User: I have a target and a starting minibinder of 94 residues, and I want to understand which changes help. The target is a putative Fis-like DNA-binding protein from Gammaproteobacteria.
Target sequence: MKAQPASNGASLNQVVREVVRQYLDDMGSTPPDNLHAFILGEIERPLIATVLEHVGGNQSRAARILGITRATLRNRIQRYDLSG
Starting binder: SPRERVEELLKNFSPEEQARYRKAMAGGEYLKAALFVFPPPPDASDEERERRVSIKVATLEVAMEDLPSELSRFLLALYRMGLAALEEKRRAAQ

Predicted complex (target, then binder):
Amino acid sequence: MKAQPASNGASLNQVVREVVRQYLDDMGSTPPDNLHAFILGEIERPLIATVLEHVGGNQSRAARILGITRATLRNRIQRYDLSG
Amino acid sequence: SPRERVEELLKNFSPEEQARYRKAMAGGEYLKAALFVFPPPPDASDEERERRVSIKVATLEVAMEDLPSELSRFLLALYRMGLAALEEKRRAAQ
């Protein structure tokens, strides 16, 4: 029986590295627009959605768990349109 | 349709690249076909890069029709952003 990875680190890290490397190779000298915001948004969106679910929509508790201000959390909720 | 767009774009690639692409697609390996069949050479022109990114987008659109996944959705959005940047660079160079 082959052991499964005990953590998410190797697979997630490798996927992110390979996707970003391949994308940069594909773009060449063309400036990647908004890559930082795009990549982090794909992680942050499910993170915030899941924490909000956990606390039953309580934004004060969600912000505390996430380690951000309530104002920042409201901004992200709007940015990511977490209702749909 | 995305499949028709793929066929149009695929004609611009070598027979070897076409064969690798079709093998991956026949096996349902849409992400392999999109990400790893068409690496640009280091000295590829912007036009060549645009062609390669165009078929990656079309391939990911096929993937979303046939076997949608969050990874395919993420990659499609990423490469659409990249294609838009390449198109804008081409326009600005005119």
Where do the two meet?

Reply: Mostly along a target helix running through Val19, Gln22, Tyr23 and Asp26, the loop after it (Gly28 to Pro31), and a second helix carrying Phe38 and Glu42. The surface mixes greasy patches with acidic ones. The binder answers chiefly with its helix 5, residues 73 to 89, helped by helix 4. Every structure and every binding effect we discuss is computed, read from a model's scoring of the predicted interface, and none is measured.

User: Does leucine 78 to methionine, with alanine 85 to valine and leucine 86 to proline, strengthen how the binder holds onto the target?

Reply: No, predicted binding gets weaker, so the starting design stays as the reference. All three residues are on helix 5. In the reference, Leu78 sits against the target's Tyr23 and Phe38, Leu86 covers Met27 and Thr30, and Ala85 only grazes the loop. The variant's pose is too uncertain to read new contacts from. Proline tends to disrupt helices, which may contribute, but the three changes can't be separated here.

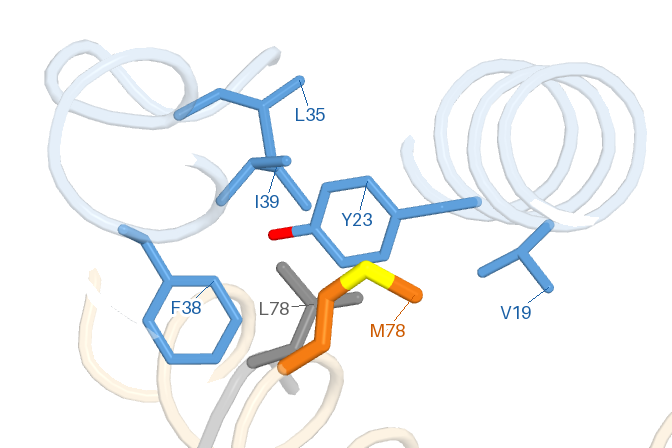
Leucine 78 to methionine in close-up, old side chain gray and new one orange, with target residues including Tyr23 and Phe38 in blue. The close-ups each come from a single predicted structure, whose polar contacts are dashed; the text goes by what most predictions agree on, which may be fewer bonds.

User: Next, on the starting design, does phenylalanine 38 to tyrosine plus leucine 75 to tyrosine weaken binding?

Reply: No, it strengthens it in the model, and this variant becomes the reference. The binder's loop residue Phe38 had no steady target contact; Tyr38 lies against Ala3, Gln22 and Asp25 and hydrogen-bonds to Asp25. On helix 5, Leu75 touched only Val19. Tyr75 keeps that contact, adds Gln22 with a hydrogen bond, and also bonds to the backbone of Ala6. Tyrosine probably suits this edge because it offers both a ring and a polar hydroxyl. The two substitutions came together, so neither earns the credit alone.

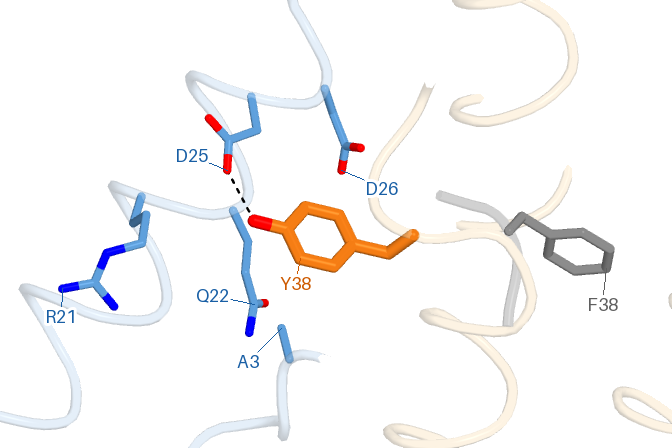
Phenylalanine 38 to tyrosine, with the old binder laid onto the new pose and the target's Gln22 and Asp25 among the residues drawn.

User: Good or bad for binding: lysine 89 to threonine?

Reply: Bad, and by a large margin in the prediction; the reference stands. Lys89, near the end of helix 5, packs on the target's Thr30 and hydrogen-bonds to it. With threonine, no trustworthy pose comes back, so its new contacts are unknown. A plausible reason is reach: threonine is much shorter than lysine and carries no charge.

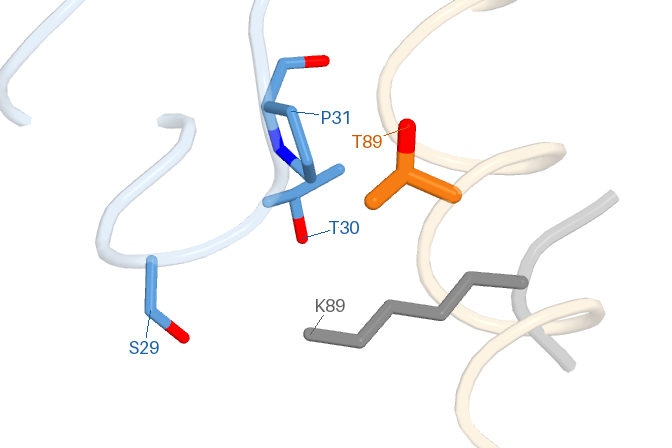
Lysine 89 to threonine, with the variant laid onto the earlier design's pose beside the target's Ser29, Thr30 and Pro31.

User: Give me a call on lysine 32 to leucine: keep, cut, or indifferent?

Reply: Cut; predicted binding worsens, and the reference is unchanged. Lys32, on helix 3, only grazes the target's Pro5, and Leu32 has no steady contact at all. The larger shifts are elsewhere: the binder's Tyr38 loses Gln22 and Asp25, while the backbone of Gly82 gains a hydrogen bond to Tyr23. The lost tyrosine contacts fit the decline, but the contacts don't show why a change at 32 would cause them.

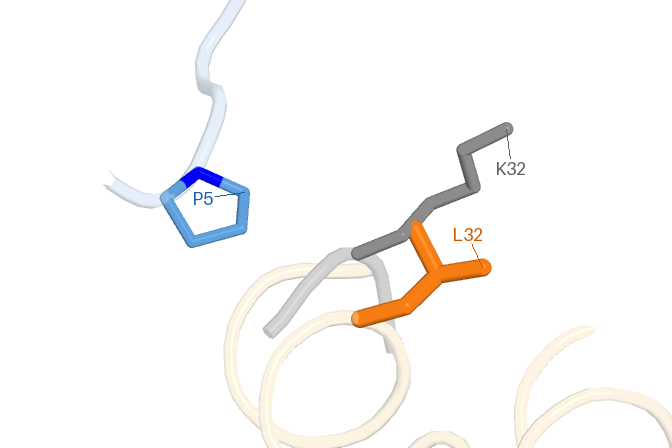
Lysine 32 to leucine, shown beside the target's Pro5.

User: Summarise the binding consequence of the variant with tyrosine 38 to aspartate, proline 40 to tyrosine and tyrosine 75 to tryptophan.

Reply: Much reduced binding, as predicted, so the reference remains. It gives up Tyr38 beside Asp25, Pro40 resting on Asp25 and Asp26, and Tyr75 with its hydrogen bonds to Gln22 and the backbone of Ala6. No reliable pose shows what replaces them. An aspartate at 38 would put negative charge near an already acidic patch, a likely liability, though the other two changes may matter as much.

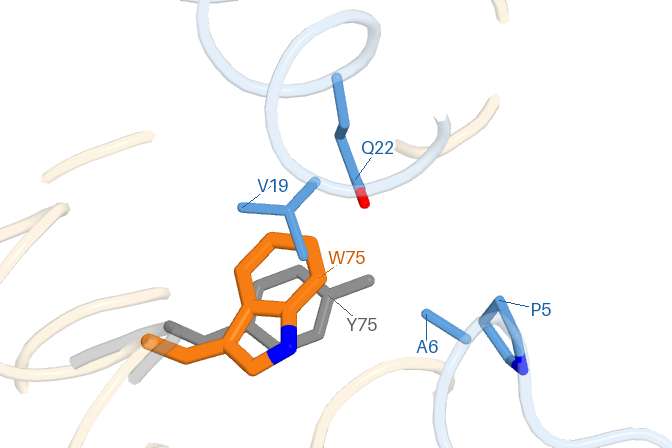
Tyrosine 75 to tryptophan, with the target's Ala6, Val19 and Gln22 among the residues drawn.

User: Does leucine 31 to isoleucine, together with arginine 49 to tyrosine and tyrosine 79 to methionine, strengthen the hold on the target?

Reply: No, the model has binding falling sharply, and the reference is kept. Leu31 on helix 3 rests on Pro5. Arg49 on helix 4 hydrogen-bonds to the backbone of Asp25 and Asp26 and lies over Gly28. Tyr79, central on helix 5, packs on Tyr23 and Asp26 and hydrogen-bonds to Asp26 and to the backbone of Gln22 and Tyr23. The variant's own pose is unclear. Methionine lacks tyrosine's hydroxyl, so lost polar contacts at 79 are one possible cause among three.

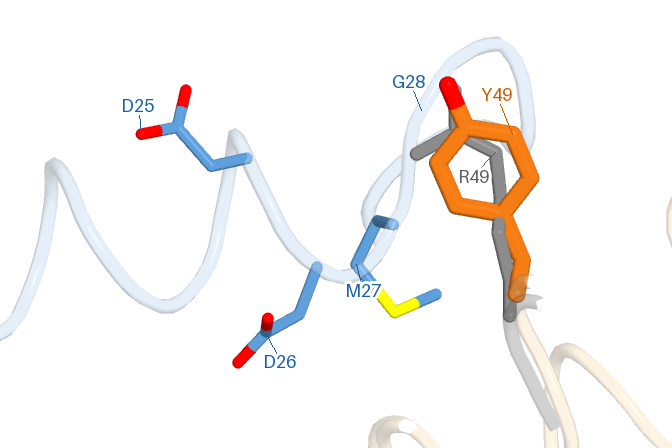
Arginine 49 to tyrosine, beside the target's Asp25, Asp26, Met27 and Gly28.

User: And phenylalanine 74 to methionine alone: does it weaken binding?

Reply: No, predicted binding improves, and this becomes the reference. On helix 5, the binder's Phe74 packs on the target's Val19, Phe38, Ile39 and Glu42. Met74 keeps all of these but Ile39. Elsewhere, Arg73 now lies close to the target's Arg45, a pairing of like charges. Methionine's flexible, nonpolar chain may fit this greasy patch better, but the contact list, slightly shorter than before, doesn't explain the gain.

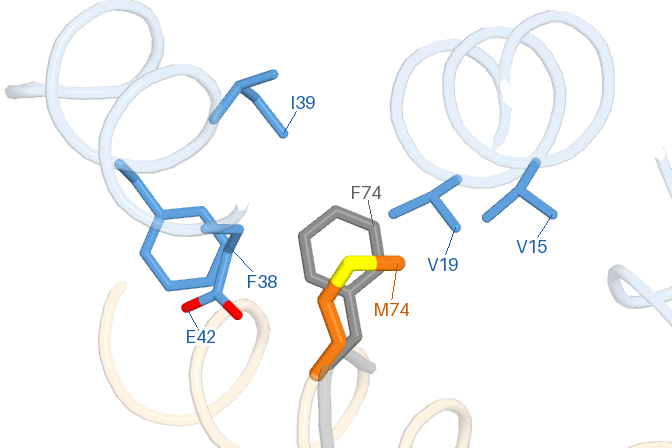
Phenylalanine 74 to methionine, with the target's Val19, Phe38 and Glu42 among the residues drawn.

User: Good or bad for binding: leucine 78 to methionine, this time by itself?

Reply: Bad, with a large predicted loss, so the reference holds. Leu78 packs on the target's Tyr23 and Phe38. Met78 keeps Tyr23 and picks up Val19 but lets go of Phe38, and Leu35 elsewhere loses Gln4. Losing the contact with Phe38 is the likeliest local reason. Methionine is favored at 74 yet not here, one turn further along the same helix.

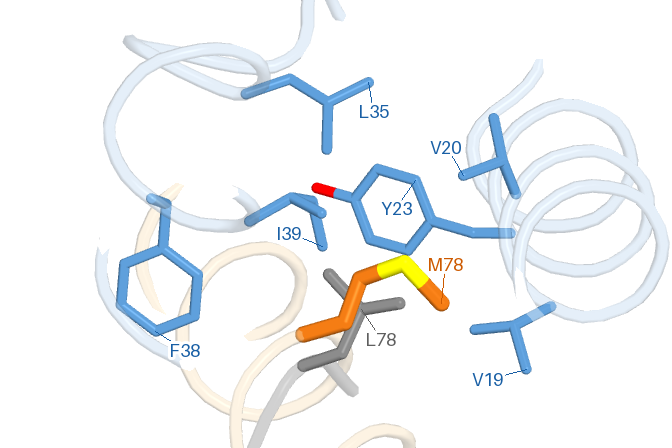
Leucine 78 to methionine as a single change, with the target's Val19, Tyr23 and Phe38 among the residues drawn.

User: Give me a call on phenylalanine 13 to methionine, glutamate 65 to arginine and leucine 86 to methionine as a set: keep, cut, or indifferent?

Reply: Keep; binding improves in the prediction, and the set goes into the reference. Positions 13, in a loop, and 65, on helix 4, have no steady target contact before or after. On helix 5, Met86 covers Met27 and Thr30 just as Leu86 did. Gly82's backbone regains its hydrogen bond to Tyr23, while Tyr38 loses Ala3 and Gln22 and Leu35 loses Gln4. That mixed picture doesn't explain the gain, nor say which substitution brings it.

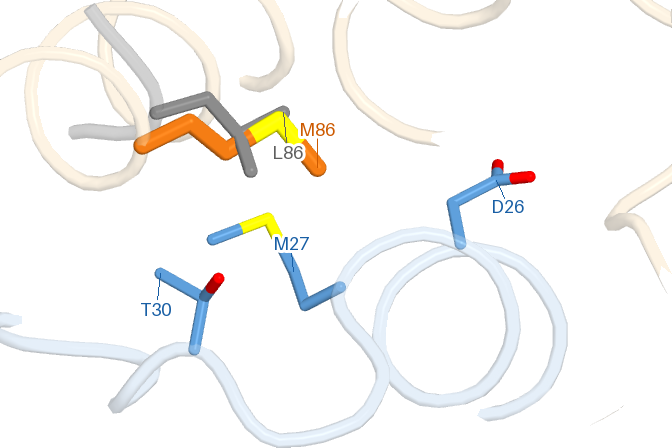
Leucine 86 to methionine, beside the target's Asp26, Met27 and Thr30.

User: Summarise the binding consequence of the variant combining proline 39 to asparagine, valine 53 to lysine and tyrosine 79 to threonine.

Reply: Strongly reduced binding, according to the model; the reference stays. Pro39, in the loop, packs on Asp25 and Asp26, and Val53 on helix 4 only brushes Asp26. Tyr79 packs on Tyr23 and Asp26 and hydrogen-bonds to Asp26. The new pose can't be trusted in detail. Threonine has no aromatic ring to lay on Tyr23, which may be costly, but this set alone can't single out position 79.

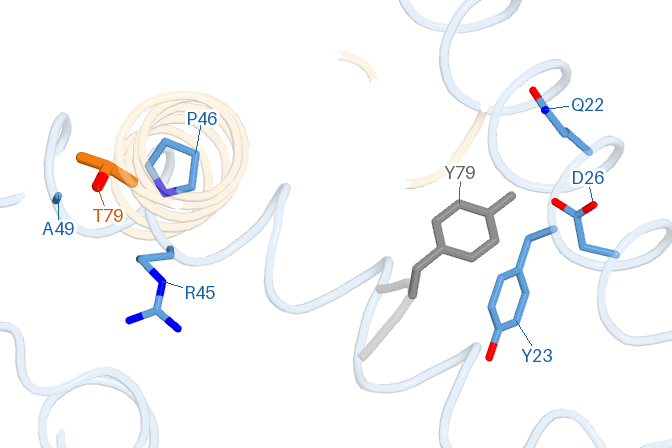
Tyrosine 79 to threonine, with the variant laid onto the earlier design's pose and the target's Tyr23 and Asp26 among the residues drawn.

User: Does tyrosine 79 to aspartate, with nothing else changed, strengthen how the binder holds on?

Reply: No, predicted binding becomes far weaker, and the reference is untouched. The contacts at stake are again Tyr79's packing on Tyr23 and Asp26 and its hydrogen bond to Asp26, and the variant yields no dependable pose. Aspartate removes the ring and sets a negative charge near the target's own Asp26, so repulsion is a reasonable inference. As a single change, it does show that position 79 matters.

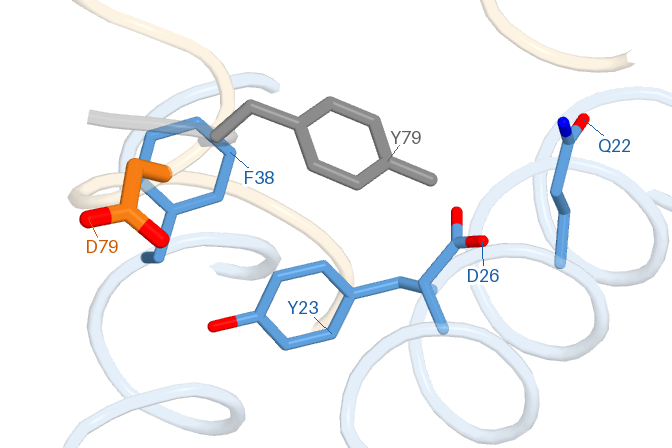
Tyrosine 79 to aspartate, with the variant laid onto the earlier design's pose beside target residues including Tyr23 and Asp26.

User: Does arginine 49 to leucine, with leucine 71 to glutamate and alanine 85 to arginine, weaken binding?

Reply: No, the model favors it, and it becomes the reference. Arg49 gives up its hydrogen bond to the backbone of Asp25, and Leu49 makes only light contact with Asp26, Met27 and Gly28. Position 71, on helix 5, meets no target residue either way. Ala85 only skimmed the loop, whereas Arg85 hydrogen-bonds to the backbone of Pro31 and packs on Asp33. A positive side chain near that acidic residue plausibly helps, but the three changes aren't separated.

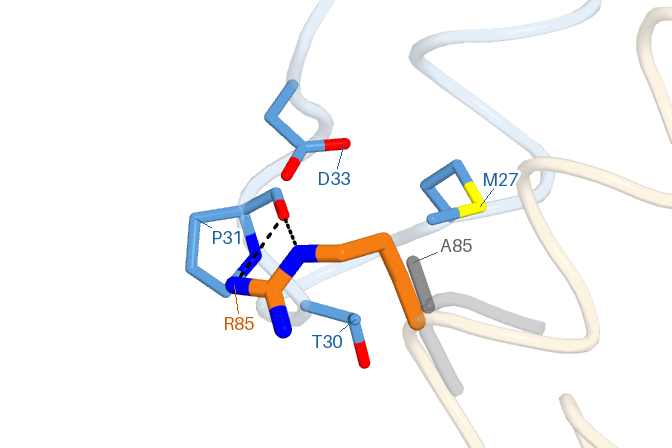
Alanine 85 to arginine, beside the target's Met27, Thr30, Pro31 and Asp33.

User: Good or bad for binding: arginine 73 to tyrosine, glycine 82 to phenylalanine and arginine 85 to lysine?

Reply: Bad, with a large predicted drop, so the reference remains. All three are on helix 5. Arg73 forms a salt bridge with Glu42, though it also sits near Arg45; Gly82 hydrogen-bonds to Tyr23 through its backbone; Arg85 holds Pro31 and Asp33. No firm pose shows what follows. Tyrosine can't replace the charge facing Glu42, and that may be part of the loss, with the shares unknown.

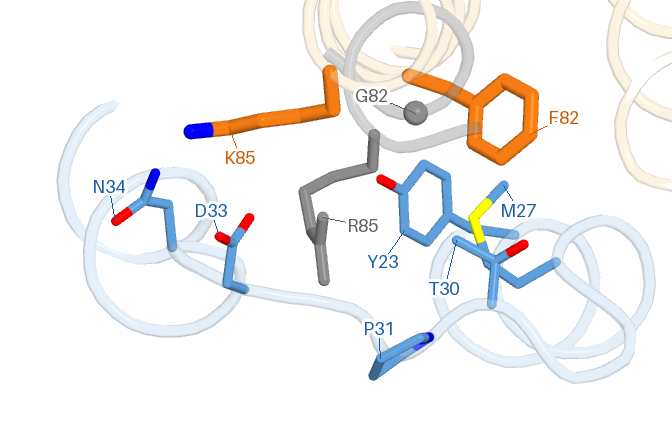
Arginine 85 to lysine and glycine 82 to phenylalanine, with the target's Tyr23, Pro31 and Asp33 among the residues drawn.

User: Give me a call on proline 40 to lysine: keep, cut, or indifferent?

Reply: Indifferent; predicted binding is flat, and the reference keeps its proline. Pro40, in the loop, just grazes Asp25 and Asp26. Lys40 packs on Asp25 and forms a salt bridge with it, as opposite charges should. The contacts don't say why this brings no gain; salt bridges at exposed edges often add little.

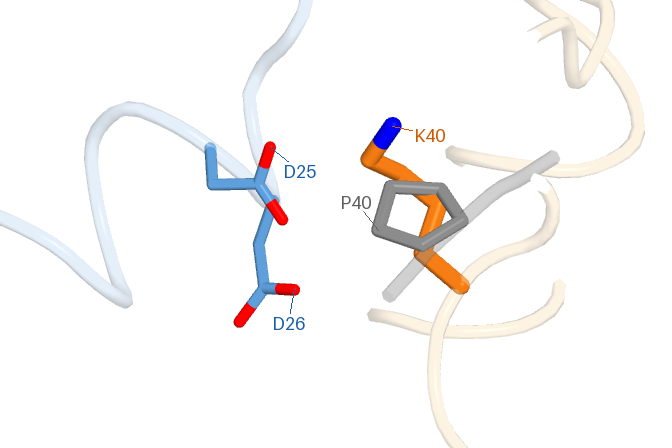
Proline 40 to lysine, beside the target's Asp25 and Asp26.

User: Summarise the binding consequence of lysine 89 to arginine.

Reply: Essentially unaltered binding in the prediction, so the reference is not replaced. Lys89 hydrogen-bonds to Ser29 and packs on Thr30. Arg89 bonds to the backbone of Ser29 instead and covers Thr30 and Pro31. Nearby, Arg85 moves its packing from Asp33 to Met27, and Glu88 comes close to Asp33, a like-charge pairing. Both side chains are long and positive, which probably explains why either serves.

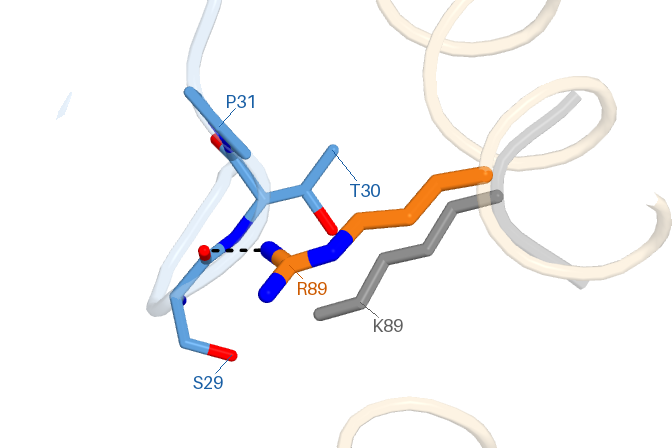
Lysine 89 to arginine, beside the target's Ser29, Thr30 and Pro31.

User: Does proline 40 to arginine strengthen how the binder holds onto the target?

Reply: No, binding stays roughly where it was in the model, and the reference is unchanged. Arg40 packs on Asp25 and hydrogen-bonds to its backbone, where Pro40 made only light contact. As with lysine, a new contact with Asp25 brings no predicted benefit, so this spot seems tolerant rather than decisive.

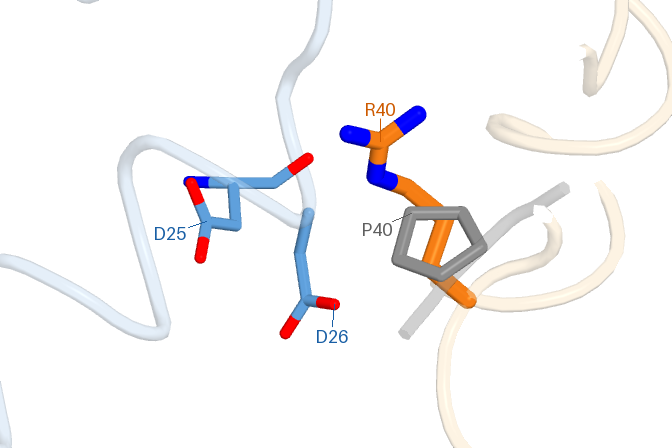
Proline 40 to arginine, beside the target's Asp25 and Asp26.

User: So which design comes out best, and what does it carry?

Reply: The reference set by the variant with Leu49, Glu71 and Arg85. It also carries Met13, Tyr38, Arg65, Met74, Tyr75 and Met86, and is predicted to bind far better than the starting design. Whether it truly binds is unknown.
Final binder: SPRERVEELLKNMSPEEQARYRKAMAGGEYLKAALFVYPPPPDASDEELERRVSIKVATLEVAMRDLPSEESRMYLALYRMGLARMEEKRRAAQ

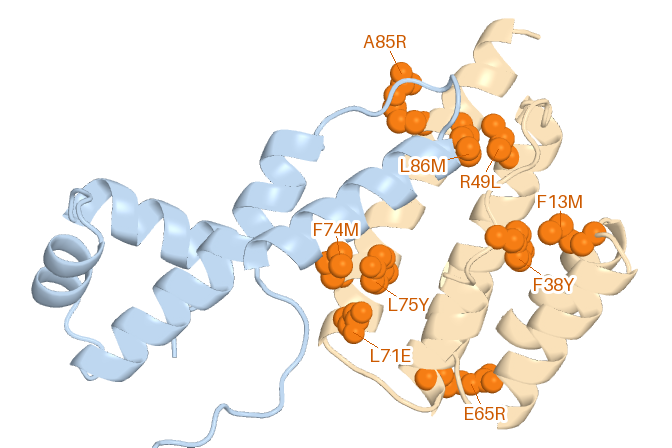
The whole final complex, target pale blue and binder pale orange, with the side chains that differ from the start as orange spheres.

User: What does this target want from a binder, then?

Reply: The predictions favor a helix that puts the right side chain at each step. At 79, keep tyrosine, whose ring meets Tyr23 and whose hydroxyl suits Asp26; aspartate alone is heavily penalized, and the sets with methionine or threonine there also fail. At 78, keep leucine against Tyr23 and Phe38, since methionine does badly. At 74, methionine is preferred to phenylalanine over Val19, Phe38 and Glu42. At 89, use a long positive side chain, lysine or arginine, for the Ser29 and Thr30 loop, and avoid threonine.

Other lessons are softer because changes came together. Tyrosines at 38 and 75 arrive with a gain, though in the final design Tyr75 keeps only Val19 and Tyr38 has no notable contact. Arginine at 85, near Pro31 and Asp33, and methionine at 86, over Met27 and Thr30, also belong to improved sets. Arg73 opposite Glu42 and the backbone bond from Gly82 look worth preserving, as the one set that alters them fails. Lys56 pairs with Asp26 throughout but is never tested. Position 40 tolerates proline, lysine or arginine, and Lys32 is best left alone, for reasons the contacts don't reveal.

Above all, be wary of adding negative charge beside Asp25, Asp26 or Asp33, and don't assume that an extra contact means stronger predicted binding.